# An antibody Fv against methionine sulfoxide reductase

The surface this antibody covers is a patch of strands and loops beside a short helix, with arginines on one side, a glutamate in the middle, and tryptophans and valines on the other. It belongs to a peptide methionine sulfoxide reductase from Actinomycetes.

Target sequence: MDQEATEAARLFARVPLGHSTVRYAGRTWSLTRSEQVGGRSQKVWAEERGGTAVVSANLYSPGDGADRFRPCEMPAAVVLDFLAGWEPT

Starting design: VH: QVQLVQSGAEVKKPGASVKVSCKASGYTFTDHFINWMRQAPGQGLEWMGWIDPDFGITTYADKFQGRVTFTLDTSISTAYMELSRLRSDDTAVYYCARRNEDGYALDYWGQGTLVTVSS VL: DVVMTQSPLSLPVTLGQPASISCRSSQSLDIFSGYTFLHWYLQKPGQSPQLLIYLVSNRASGVPDRFSGSGSGTDFTLKISRVEAEDVGVYYCMQRLGLRSTFGQGTKLEIK

Every structure and binding outcome here is a computer prediction, with nothing measured in the lab. Numbering is sequential along each chain. Binder residues carry a VH or VL prefix, and target residues have none. Each round changes the best design so far, the incumbent.

## The central glutamate and its flanks

Round 1 combines VH R99K and VL F32R. VH R99 forms a salt bridge with E73, while VL F32 rests on W29, V55 and V78. Predicted affinity falls sharply, and no reliable binding mode emerges. Putting a charge on that greasy patch is a plausible cause, though neither change is tested alone.

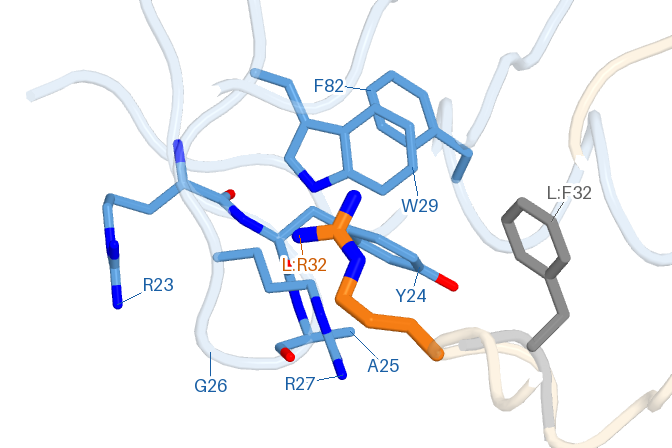
VL F32R overlaid on the earlier pose near R27, W29 and F82, with the old side chain gray, the new one orange and target residues blue. In every panel, a dashed line is a polar contact in that particular model; the text counts only contacts that most of the models share.

Round 2 tries VH R99Y, replacing the same salt bridge, and VH Y104S, replacing a ring that lies along E73, M74 and P75. The modelled interface improves, and this becomes the incumbent. VH Y99 packs against E73 and hydrogen-bonds to the backbone of E73 and M74, while VH S104 only grazes P75. The new tyrosine may take over the old one's hydrogen bond to M74.

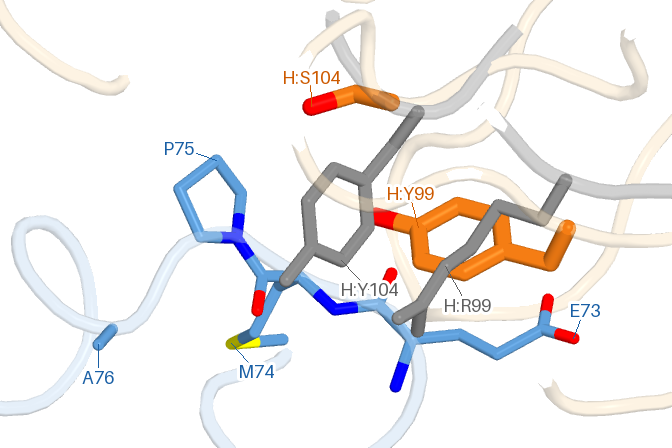
VH R99Y and VH Y104S beside E73, M74, P75 and A76.

Round 3 revisits both positions with VH Y99D and VH S104G, adding VL I31V where isoleucine touches R27, W29 and A53. The result is a predicted loss. The glycine makes a backbone hydrogen bond with E73, but the aspartate puts a like charge near that glutamate, and the valine no longer reaches R27. Repulsion and thinner packing could both contribute.

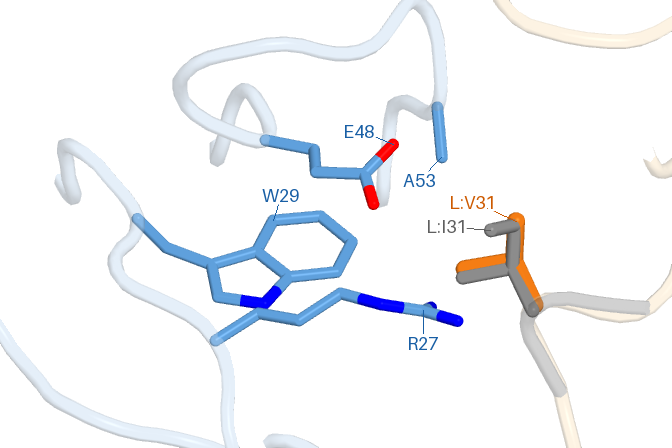
VL I31V with R27, W29, E48 and A53.

Round 4 brings VH F55Y, VH Y99E and VL G98R. The phenylalanine leans on Y60 and R68, the tyrosine holds the E73 loop, and the glycine skims T52 and V54. The modelled interface deteriorates badly, leaving no dependable pose. Another acid near E73 is suspect, but so is a bulky arginine in place of glycine.

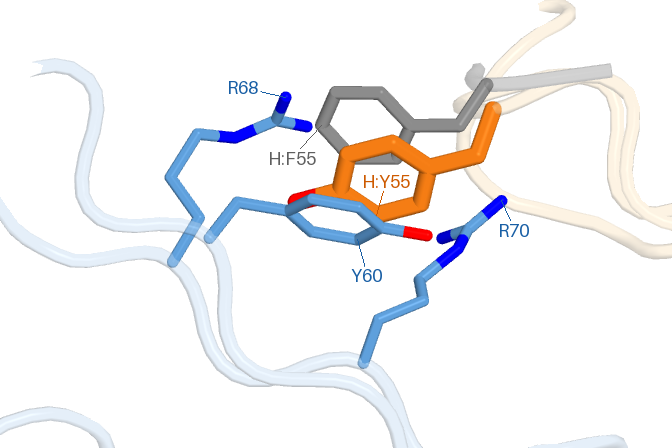
VH F55Y overlaid on the earlier pose, with Y60, R68 and R70.

## Around W45, E73 and W29

Round 5 makes VL L99K, at a leucine nestled among W45, V54, C72 and M74. Predicted affinity falls. Of those partners the lysine keeps only W45, and a new salt bridge with E47 apparently fails to compensate in this design.

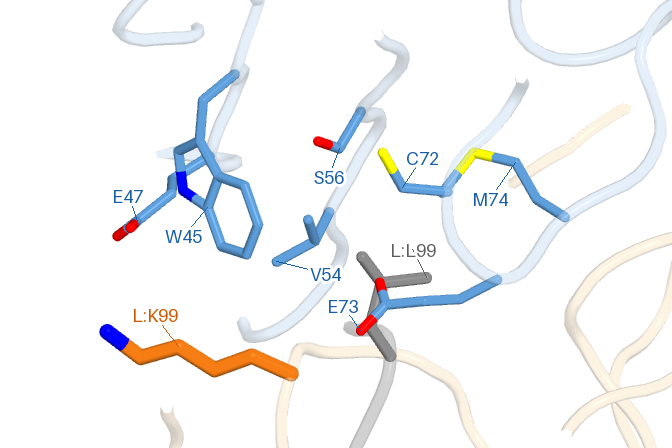
VL L99K among W45, E47, V54, C72 and M74.

Round 6 swaps the same leucine for its isomer with VL L99I. This is also a predicted loss. Isoleucine retains W45 and V54 but misses C72 and M74, suggesting that shape matters here as well as greasiness.

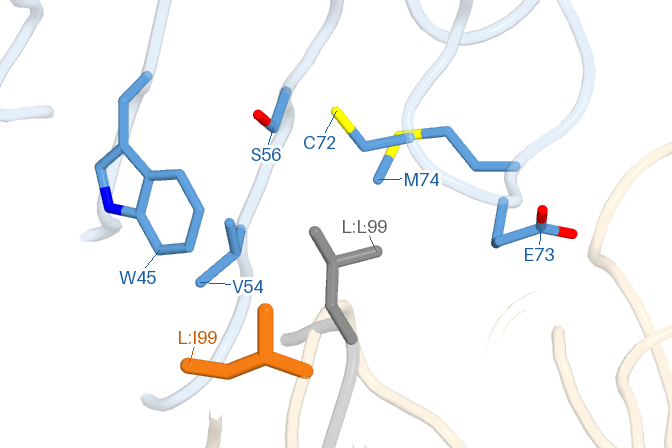
VL L99I with W45, V54, C72 and M74.

Round 7 tests VH N35H, where asparagine hydrogen-bonds to E73. Predicted affinity holds about level, so the incumbent stays. Histidine keeps the bond and adds some packing on E73, seemingly doing much the same job.

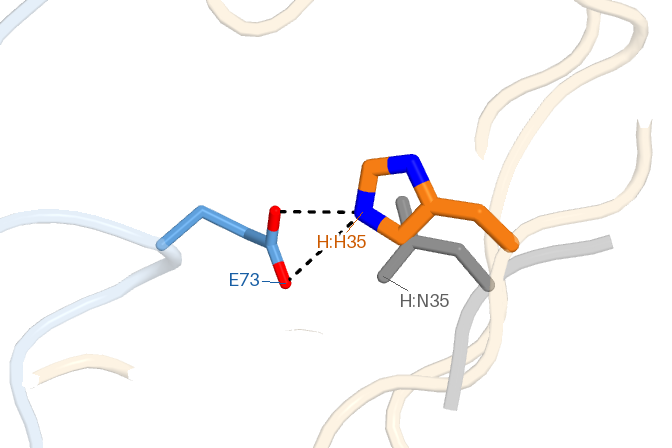
VH N35H next to E73.

Round 8 introduces VL I31W at the isoleucine lying against R27, W29 and A53. A large predicted loss follows, and the Fv cannot be placed with confidence. The indole is probably too big for the space.

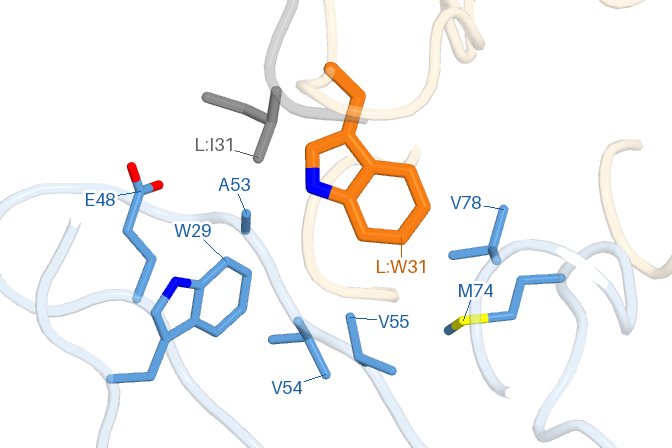
VL I31W with W29, E48, A53 and V55.

## The arginine pair and the surrounding loops

Round 9 pairs VH D54E, at a salt bridge to R68, with VH Y99K, at the tyrosine bonded to the E73 loop. The modelled interface is about as good as before, and neither change is kept. Glutamate reaches both R68 and R70, while lysine touches E73 without the backbone bonds, so a gain may offset a loss.

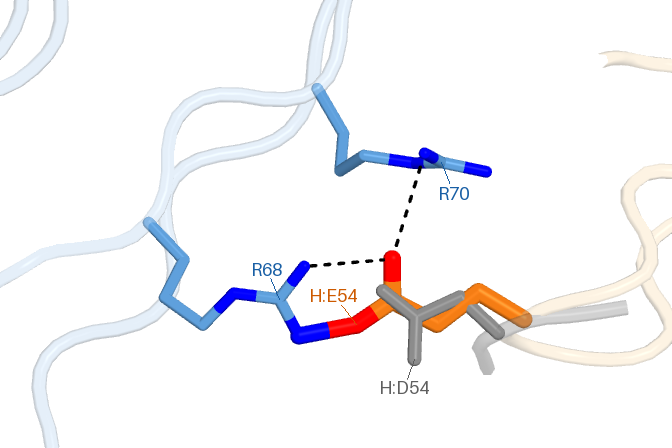
VH D54E facing R68 and R70.

Round 10 makes VH G103D, at a glycine with no lasting target contact. Predicted affinity rises, and the change is carried forward. The aspartate has no steady partner either, although VH D52 now packs against R70 and VH F55 against N58. Its own contacts do not explain the gain, which may come through loop shape.

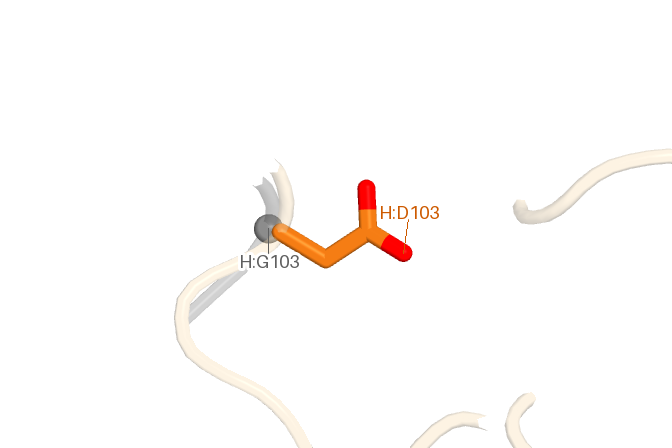
VH G103D, with no target residue near enough to draw.

Round 11 combines VL S33P, at a serine with no steady hold on the target, and VL L99K, at the leucine among W45, V54, C72 and M74. Predicted affinity barely moves, and the incumbent stands. The proline finds no partner and the lysine touches only W45. The contacts leave unclear why lysine costs less than in round 5.

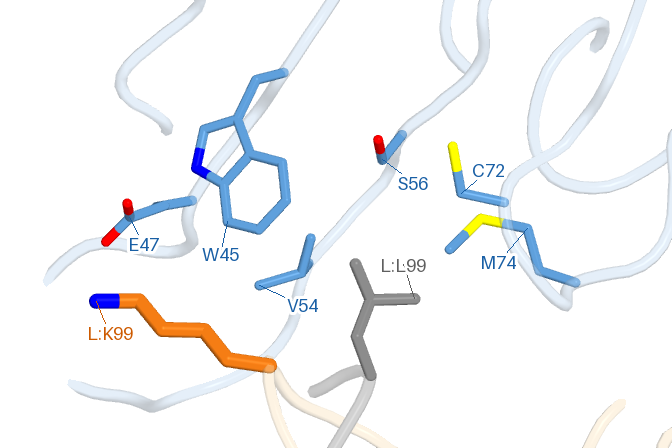
VL L99K near W45, E47, V54, C72 and M74.

Round 12 tries VH E101G, at another residue without consistent target contact. The modelled interface deteriorates. The glycine backbone bonds to E73, but VH F33 and VH D52 lose their packing on R70, as does VH W50 on C72. A more flexible loop may unsettle its neighbours.

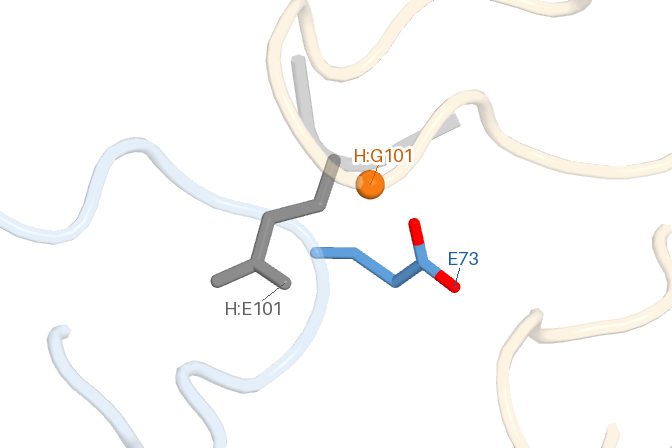
VH E101G beside E73, with the old binder overlaid on the new pose.

Round 13 joins VH D54E, VL F32I and VL S33P. The aspartate pairs with R68, the phenylalanine covers W29, A53, V55 and V78, and the serine has no regular contact. Together they give a predicted gain and a new incumbent. VH E54 bridges R68 and R70, VL I32 keeps V55 and V78, and VL P33 now meets Y24 and A25. The smaller isoleucine may let the proline settle in, but the credit cannot be divided.

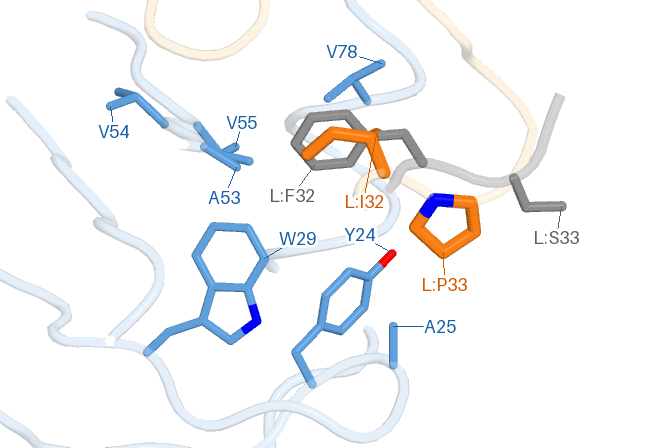
VL F32I and VL S33P with Y24, A25, W29, V55 and V78.

## The hydrophobic contacts and their rim

Round 14 applies VL L99K alone to this incumbent, whose leucine still contacts W45, V54, C72 and M74. Predicted affinity is essentially unchanged, and leucine stays. Lysine again packs only against W45, so the value of the leucine's wider reach seems to depend on the rest of the design.

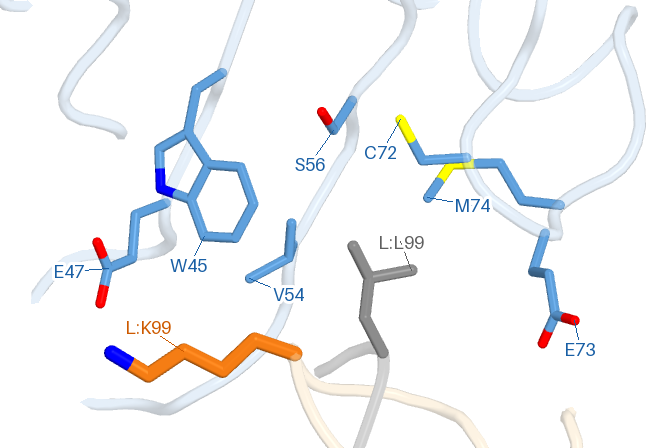
VL L99K with W45, E47, V54, C72 and M74.

Round 15 makes VH F55Q, VH E101F and VL I32V. The phenylalanine lies against Y60, R68 and R70, the glutamate now touches P75 and bonds to the A76 backbone, and the isoleucine sits on V55 and V78. Predicted affinity falls steeply, with no trustworthy pose to inspect. Thinning the packing on both flanks while removing a hydrogen bond may be too much at once.

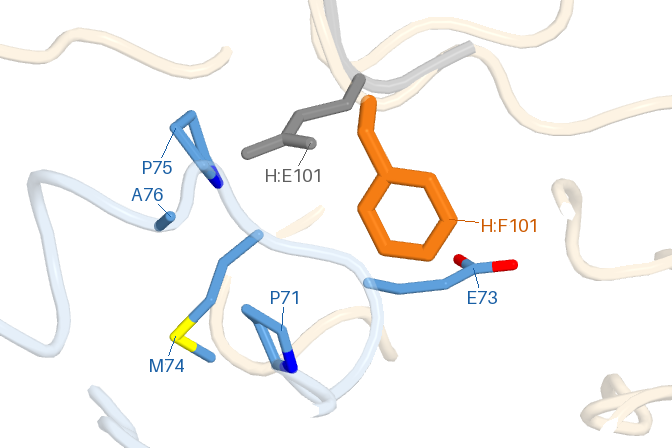
VH E101F overlaid on the earlier pose near E73, M74, P75 and A76.

Round 16 tests VH F33M, at a ring pressed against C72 and E73. The predicted loss is large. The Fv shifts, methionine merely brushes A84, and neighbouring VH residues lose packing on C72 and R70. The rigid ring probably helps seat this whole side of the interface.

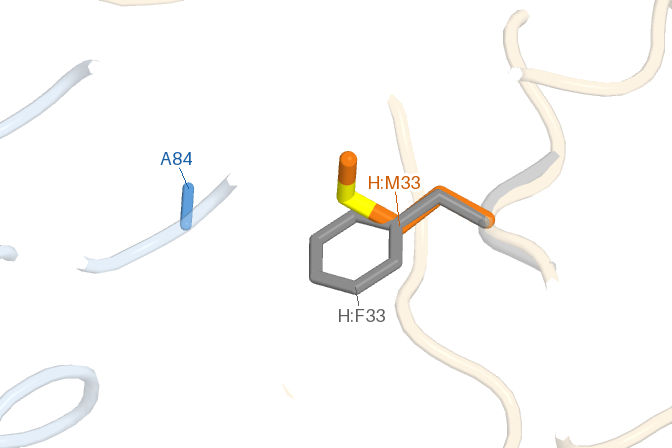
VH F33M and A84, with the old binder overlaid on the new pose.

Round 17 combines VH D31Y and VH S104I, at residues that lightly touch R70 and P75, respectively. The modelled interface deteriorates. The tyrosine's backbone bonds to R70 and the isoleucine packs against P75, but VH E101 loses its hold on P75 and A76. The larger isoleucine may crowd it out.

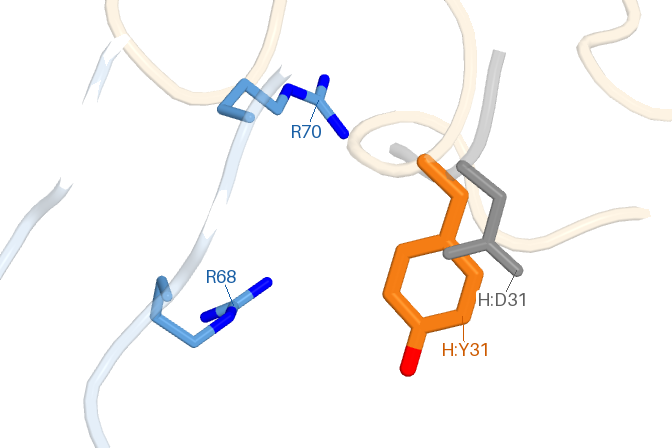
VH D31Y near R68 and R70.

Round 18 makes VL I31H, where isoleucine contacts R27, W29, E48 and A53. Predicted affinity falls. Histidine hydrogen-bonds to R27 and E48 but gives up W29 and A53, suggesting that nonpolar packing is worth more here.

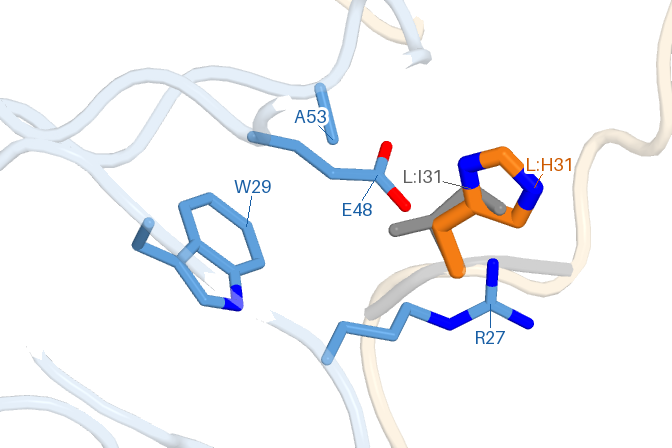
VL I31H with R27, W29, E48 and A53.

## The whole interface

The best design comes from round 13, with a confident modelled interface and a large predicted gain over the start. It carries VH D54E, VH R99Y, VH G103D, VH Y104S, VL F32I and VL S33P.

Final design: VH: QVQLVQSGAEVKKPGASVKVSCKASGYTFTDHFINWMRQAPGQGLEWMGWIDPEFGITTYADKFQGRVTFTLDTSISTAYMELSRLRSDDTAVYYCARYNEDDSALDYWGQGTLVTVSS VL: DVVMTQSPLSLPVTLGQPASISCRSSQSLDIIPGYTFLHWYLQKPGQSPQLLIYLVSNRASGVPDRFSGSGSGTDFTLKISRVEAEDVGVYYCMQRLGLRSTFGQGTKLEIK

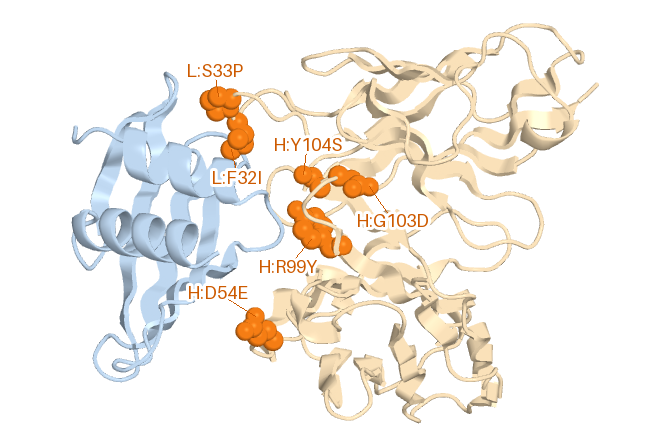
The final complex, with the target pale blue, the binder pale orange and side chains that differ from the start as orange spheres.

The predictions favor surrounding the E73 loop with rings and hydrogen-bond donors: VH F33, VH W50 and VH Y99, with asparagine or histidine at VH 35 and a salt bridge from VL R96. R68 and R70 are met by the acids VH D52 and VH E54, beside the ring of VH F55. In the third VH loop, aspartate at 103 and glutamate at 101 both fare better than glycine.

On the greasy flank, they favor medium-sized aliphatic side chains: VL I31, VL I32 together with VL P33, and VL L99, where lysine is sometimes tolerated. They argue against tryptophan or histidine at VL 31, isoleucine at VL 99 and methionine at VH 33. Acids at VH 99 and arginine at VL 32 also look worth avoiding, though those appear only alongside other changes.